Student: A tryptophan on a strand, with arginines nearby, marks this site on the DUF4268 domain-containing protein from Sorangium cellulosum.

The target is: MKGEAYRRYFQVLIDELRDKHRPTGIRAALPQNWHSFQSGIAGVSYGSSFALGGRVRAEVYIDFGEADRNEAVFDRLYVQRSEIEASFGGPLEWERLDDRRACRIAAYRAGAIQDADTRLQEIRARAIERLLKLRTVFGSLLQRELRGQDGQPVPSL

The starting minibinder, 93 residues long, is: QSLEEIFKSLETSDFFEEFKEIFENFGLSDKVVQEFLKDLVKLARTSTESTFFKNLEKLARKLMKKPFGNDPSEQMFDQFLEAVEELVKMYLQ

Predicted complex (target, then binder):
Amino acid sequence: MKGEAYRRYFQVLIDELRDKHRPTGIRAALPQNWHSFQSGIAGVSYGSSFALGGRVRAEVYIDFGEADRNEAVFDRLYVQRSEIEASFGGPLEWERLDDRRACRIAAYRAGAIQDADTRLQEIRARAIERLLKLRTVFGSLLQRELRGQDGQPVPSL
Amino acid sequence: QSLEEIFKSLETSDFFEEFKEIFENFGLSDKVVQEFLKDLVKLARTSTESTFFKNLEKLARKLMKKPFGNDPSEQMFDQFLEAVEELVKMYLQ
């Protein structure tokens, strides 16, 4: 039951991102509480999740395959957090996730899949706006950080 | 009250339905939830307080492997483990 509700919610989100903002690689929704979108940077994705405790997030997910590398990139971004949050237009949750391989940077709001349809529309519209803002703010920033680290250019979005 | 006794009570607690919802979100049946609860009791009996959550992570990875026939993606596993660990922590408080 919840799986199909997630599929319906995320299918509208995916379709809007594809139709209005032309991201590539976006596919049909799955019956799951989270979806991930390619960033054009290997090891970095954007995504949205329904999290425990009635929260919804839009996120940057960092996983280059090694915890030490992920944490090094995360920590370099973290020291710039004031500038990044100013560009983003609000606070972010900086989740280093020390007990896991990946790192996450996210914006949360209240919401659950059982909410009324009108509230789900509002939640989804906000999630789309936050995902696009994350892409704008972090896309060029991560390309610069990775270029400075190993000198190899990363494909632009 | 020992961790083993606490987890033996989980099936009769208000938290049981929340575990079923998490598992449903990841395509895992109510039977898998019941297997998980039995394994959780075993973990509580065989783990120290400092090793319990490390062993819980191992259990979660094993459970996520079963319905797909392969290891889950790291991101899917992270989502599942986060939900399970948060709910276990809430139950223990």

Tutor: Every structure and outcome here is computed, with no binding measurements behind it. Each step makes swaps in the parent, the best binder so far.

Student: Binder Asp78 hydrogen-bonds to target Tyr61 and rests against Arg100, while binder Ala83 grazes target Leu52. Before I order D78A/A83K, does it hurt binding?

Tutor: Yes, predicted binding suffers badly, and no reliable pose emerges. Removing an acid and adding a base probably suits this arginine-rich site poorly, though neither swap is isolated.

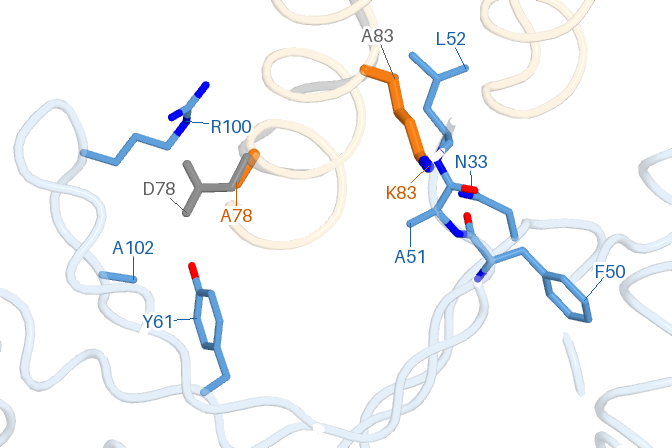
D78A/A83K laid onto the parent's pose near target Leu52, Tyr61 and Arg100, with old side chains gray, new ones orange and target residues blue. Dashes in these pictures mark polar contacts in a single prediction; the description keeps to bonds found in a majority of the models.

Student: Binder Glu24 brushes target Met1; binder Gln79 lies against target Trp34 and hydrogen-bonds to Ser49 and Arg57. Is E24V/Q79V likely to reinforce the interaction?

Tutor: No, it is predicted to undermine it, leaving the placement uncertain. Valine cannot make glutamine's side-chain hydrogen bonds, which may explain the loss.

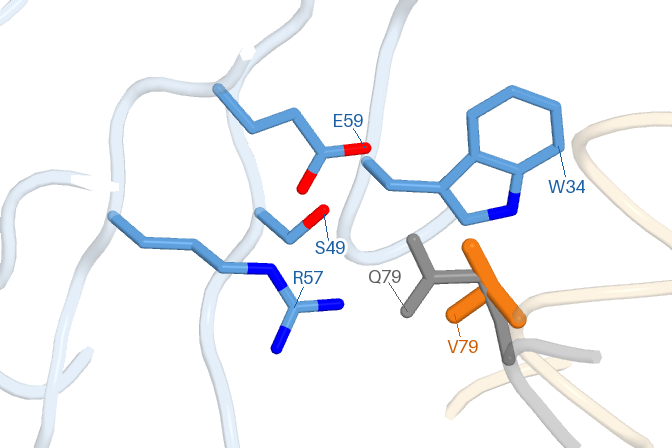
Q79V beside target Trp34, Ser49 and Arg57.

Student: Binder Glu74 leans on target Arg101. If I change it along with binder Glu24, as E24G/E74H, does binding go down?

Tutor: No, predicted binding holds steady, and the parent stays. Histidine still meets target Arg101, while glycine makes no lasting contact. Neither acid seems essential.

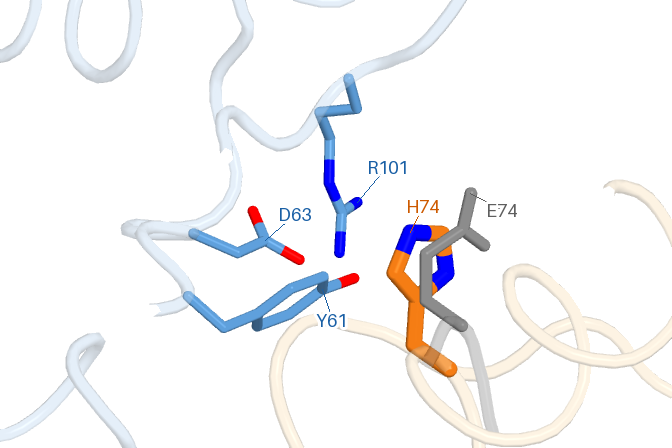
E74H beside target Tyr61, Asp63 and Arg101.

Student: Q79N/L87D alters the binder's hydrogen-bonding Gln79 and its Leu87, which skims target Leu52. Is that beneficial?

Tutor: No, it is computed to be detrimental, with no dependable pose. Asparagine may be too short to reach glutamine's partners, although losing the leucine could also matter.

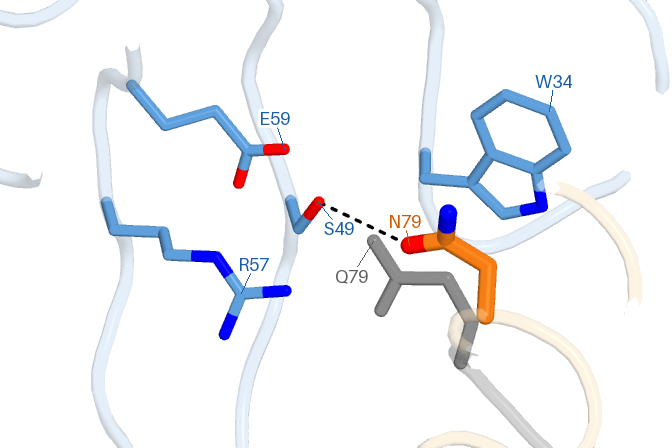
Q79N beside target Trp34, Ser49 and Arg57.

Student: Binder Glu82 forms salt bridges with target Arg57 and Arg104, and binder Glu85 with target Arg100. Would E82Q/E85W hurt?

Tutor: Yes, modelled binding suffers greatly, and the binder finds no clear seat. Both swaps remove negative charge, presumably leaving those arginines without partners.

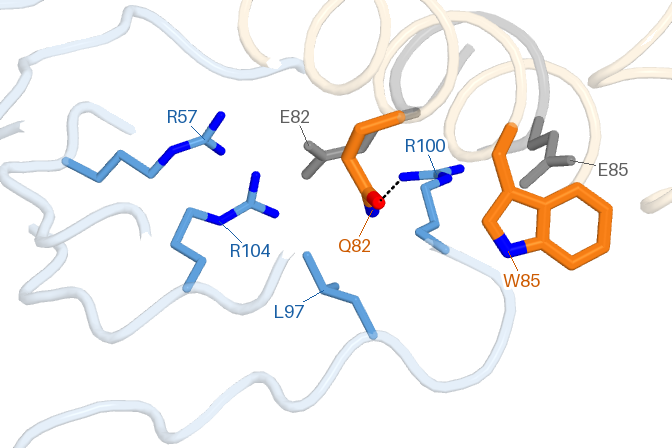
E82Q/E85W beside target Arg57, Arg100 and Arg104.

Student: Binder Phe26 touches target Trp34, and binder Asp78 bonds to target Tyr61. Might F26L/D78N reinforce the interaction?

Tutor: No, it is expected to weaken it, and the new contacts are uncertain. Losing the aromatic ring, the charge or both could be responsible.

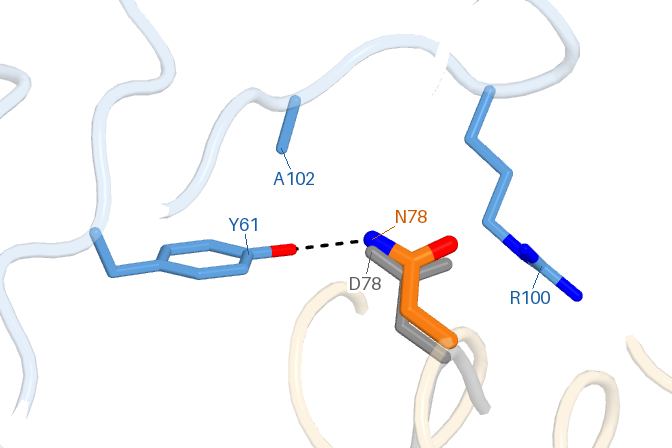
D78N beside target Tyr61 and Arg100.

Student: E74H/E82T replaces the binder's contact with target Arg101 and its bridges to Arg57 and Arg104. Does binding go down?

Tutor: Yes, predicted binding drops, with no trustworthy pose. Since E74H is tolerated alongside E24G, losing the acid at binder position 82 is the likelier cause.

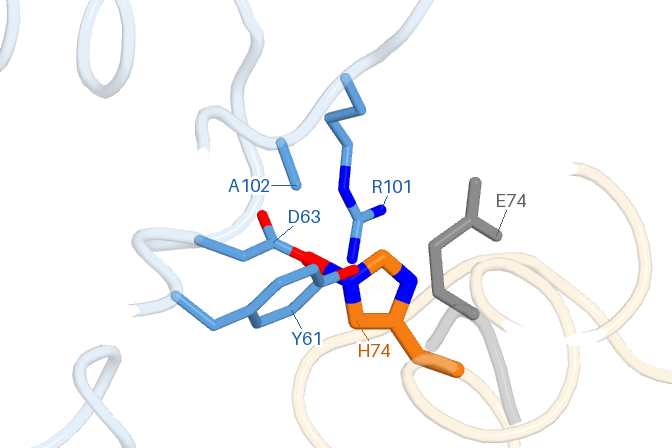
E74H near target Tyr61, Arg101 and Ala102.

Student: Binder Asp78 and Leu81 both sit against target Arg100. Can D78N/L81Y be regarded as beneficial?

Tutor: No, the prediction is unfavorable and the docking unclear. D78N again accompanies a loss, suggesting the charge matters, but tyrosine's bulk may contribute.

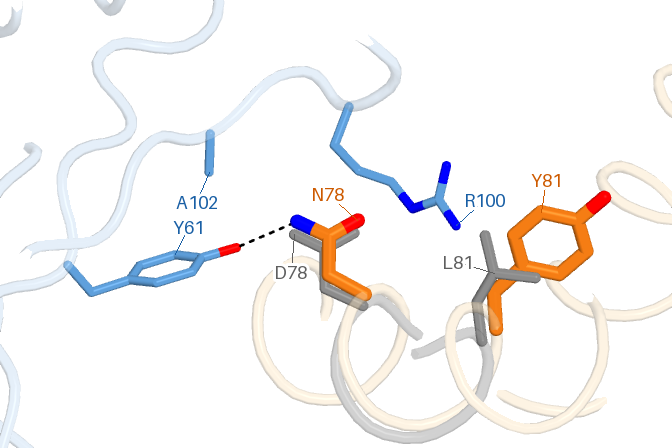
D78N/L81Y beside target Tyr61 and Arg100.

Student: F26T/D78V changes the binder's ring against target Trp34 and its acid against target Tyr61. Before I order it, does it hurt?

Tutor: Yes, predicted binding suffers severely, without a convincing pose. Valine's side chain cannot hydrogen-bond, and both newcomers branch near the backbone, which may unsettle their helices.

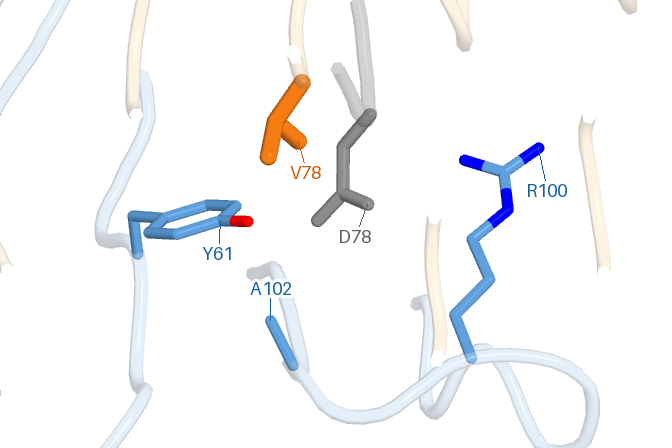
D78V beside target Tyr61 and Arg100.

Student: Binder Leu81 touches target Arg100, and binder Glu82 pairs with target Arg57 and Arg104. Is L81F/E82Y likely to strengthen the interaction?

Tutor: No, the modelled interaction weakens and its geometry is unresolved. Aromatic rings apparently cannot make up for the lost salt bridges.

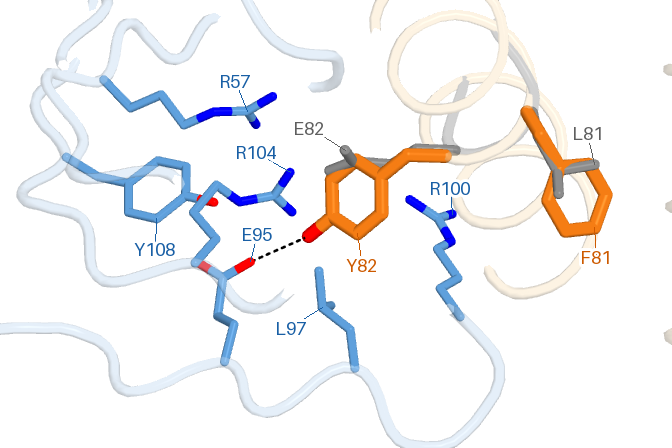
L81F/E82Y beside target Arg57, Arg100 and Arg104.

Student: E82D/A83D shortens that same bridging acid and replaces the binder alanine grazing target Leu52. Does binding go down?

Tutor: No, predicted binding rises sharply, and this becomes the parent. Binder Asp82 bridges target Arg100 as well as Arg57 and Arg104, while binder Asp83 hydrogen-bonds to target Asn33 and presses against Leu52. Binder Ile22, Asn25 and Asp78 gain packing against target Leu52, Asn33 and Tyr61, respectively. The shorter acid may fit the arginine cluster better, but the credit belongs to the pair.

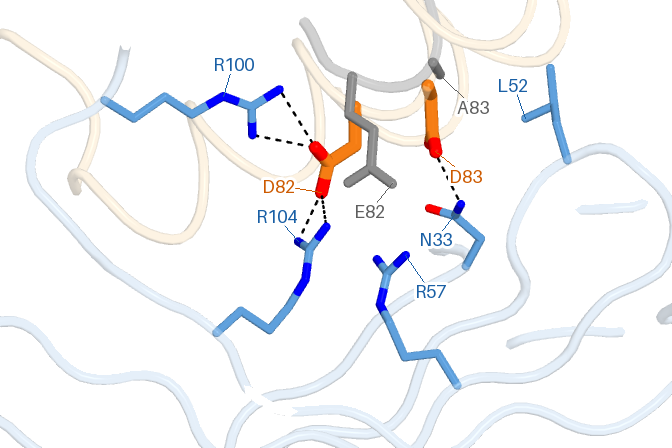
E82D/A83D among target Asn33, Leu52, Arg57, Arg100 and Arg104.

Student: Binder Glu24 now has no lasting contact; binder Glu86 touches target Leu52 and forms a salt bridge with Arg55. Is E24R/E86K beneficial?

Tutor: No, it is predicted to be detrimental. The new arginine only skims target Pro31. The lysine keeps target Leu52 but puts positive charge near Arg55, so repulsion is a plausible cause. Other contacts shift too, with binder Ile22 leaving target Leu52 and binder Gln75 leaving target Trp34.

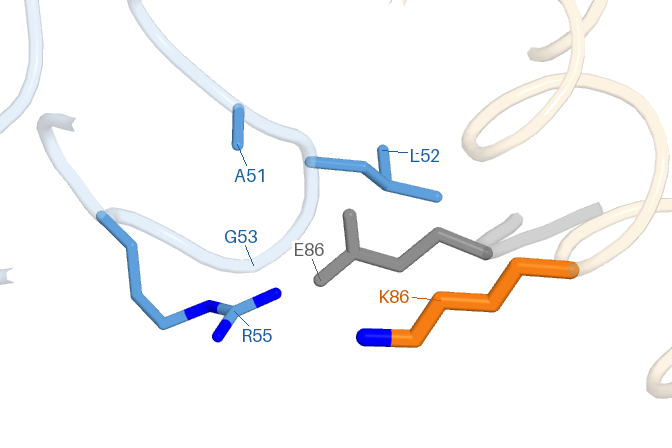
E86K beside target Leu52 and Arg55.

Student: Binder Asn25 touches target Asn33. Binder Gln75 lies against target Trp34 and Tyr61, hydrogen-bonds to Ser36 and Ser45, and has a backbone hydrogen bond with Tyr61. Does N25L/Q75R hurt?

Tutor: No, it helps predicted binding greatly and gives the new parent. Binder Leu25 reaches target Tyr6 as well as Asn33. Binder Arg75 keeps the contacts with target Trp34 and Tyr61, hydrogen-bonds to Ser49 and forms a salt bridge with Glu59, which may offset the like charge of nearby Arg57. Binder Gln79 adds hydrogen bonds to target Asn33 and the Phe50 backbone, though binder Phe26 leaves target Trp34. Either swap could drive the gain.

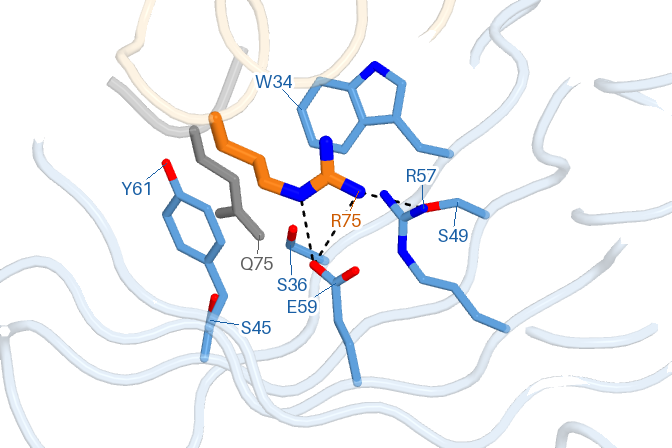
Q75R among target Trp34, Ser49, Arg57, Glu59 and Tyr61.

Student: Binder Pro72, in a loop, has no regular target partner, and binder Glu86 now just touches target Leu52. Is P72L/E86M likely to reinforce the interaction?

Tutor: No, it is predicted to leave it as is, so the parent stays. The leucine finds no partner either, and methionine still meets target Leu52, which may be enough there.

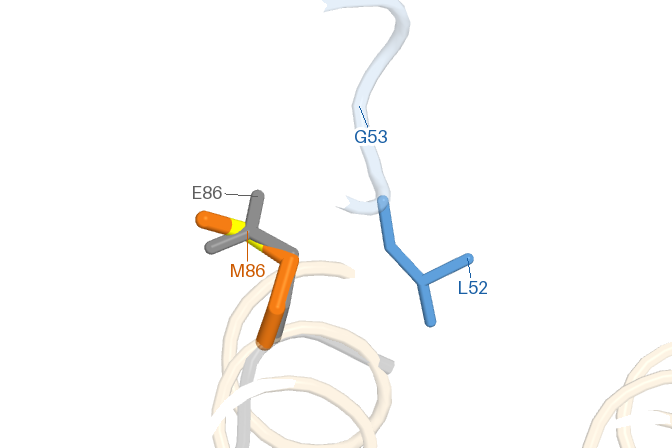
E86M beside target Leu52 and Gly53.

Student: Neither Glu18 nor Phe80 of the binder consistently touches the target. If I introduce E18Q/F80I, does binding go down?

Tutor: Yes, computed binding drops steeply. Neither newcomer engages the target, and binder Gln79 loses its hydrogen bond to target Asn33. That hardly explains so large a fall; perhaps the phenylalanine supports the binder's fold.

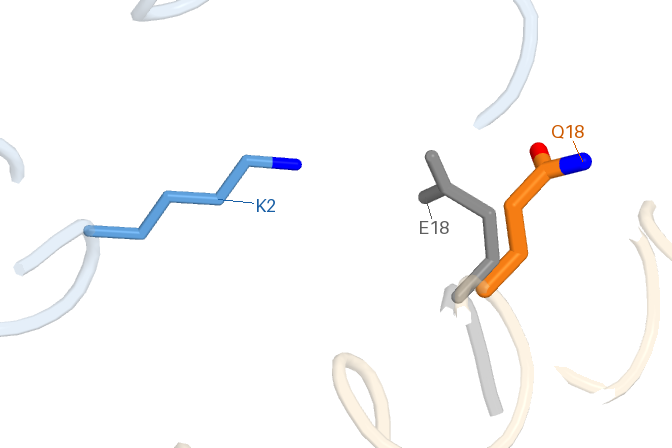
E18Q with target Lys2.

Student: Binder Ala60 has no stable target contact, and binder Glu86 rests on target Leu52. Can A60G/E86M be regarded as beneficial?

Tutor: No, it is modelled as detrimental. Methionine keeps that contact, but binder Asp78 loses a backbone hydrogen bond with target Arg100. Since E86M is tolerated alongside P72L, suspicion falls on glycine loosening its helix.

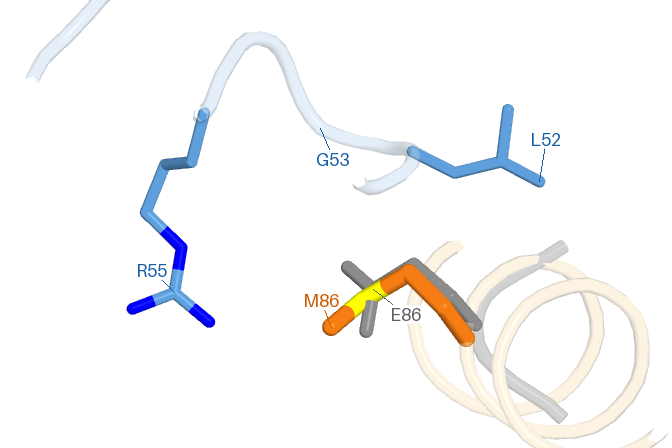
E86M near target Leu52, Gly53 and Arg55.

Student: F80I/E86M changes binder Phe80, without a steady target partner, and binder Glu86, against target Leu52. Does it hurt?

Tutor: Yes, predicted binding suffers. The contacts are essentially unchanged and do not explain it. Both steps containing F80I lose ground, hinting at a structural role for the ring.

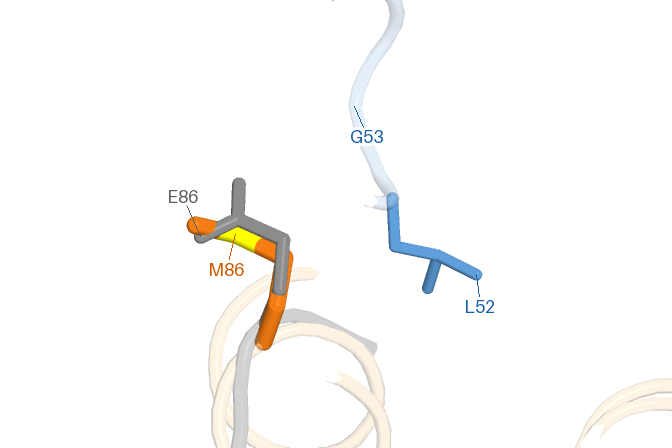
E86M with target Leu52 and Gly53.

Student: Which design comes out best overall?

Tutor: The one carrying N25L/Q75R/E82D/A83D, predicted to bind far better than the start, with a confidently modelled interface.

Its sequence is: QSLEEIFKSLETSDFFEEFKEIFELFGLSDKVVQEFLKDLVKLARTSTESTFFKNLEKLARKLMKKPFGNDPSERMFDQFLDDVEELVKMYLQ

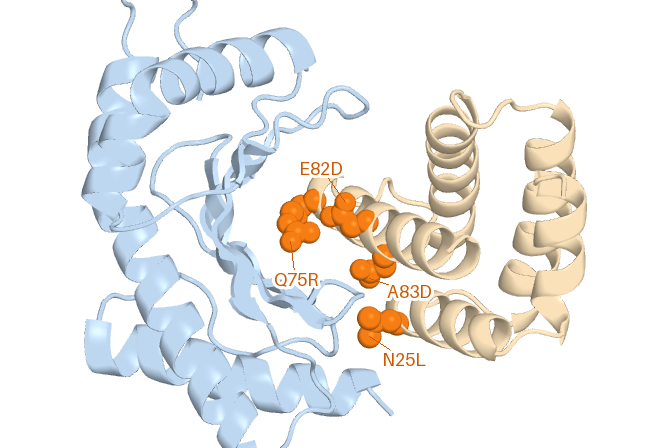
The whole final complex, with the target pale blue, the binder pale orange and the side chains changed by N25L/Q75R/E82D/A83D as orange spheres.

Student: So what does this target want from a binder?

Tutor: The predictions favor a helix presenting acids to target Arg57, Arg100 and Arg104, here binder Asp78, Asp82 and Glu85, with binder Asp83 bonding to target Asn33. Beside target Trp34 they favor long polar side chains that both pack and hydrogen-bond: binder Gln79, and binder Arg75, whose charge has a partner in target Glu59. A second helix supplies nonpolar contacts, with binder Ile22 on target Leu52 and binder Leu25 on target Tyr6.

They disfavor removing the binder's acids at 78 and 82, shortening its Gln79, or placing positive charge near target Arg55. Binder Phe80 and Ala60 also look worth keeping, despite lacking steady target contacts. Because the swaps come in pairs, each preference for a single position remains an inference.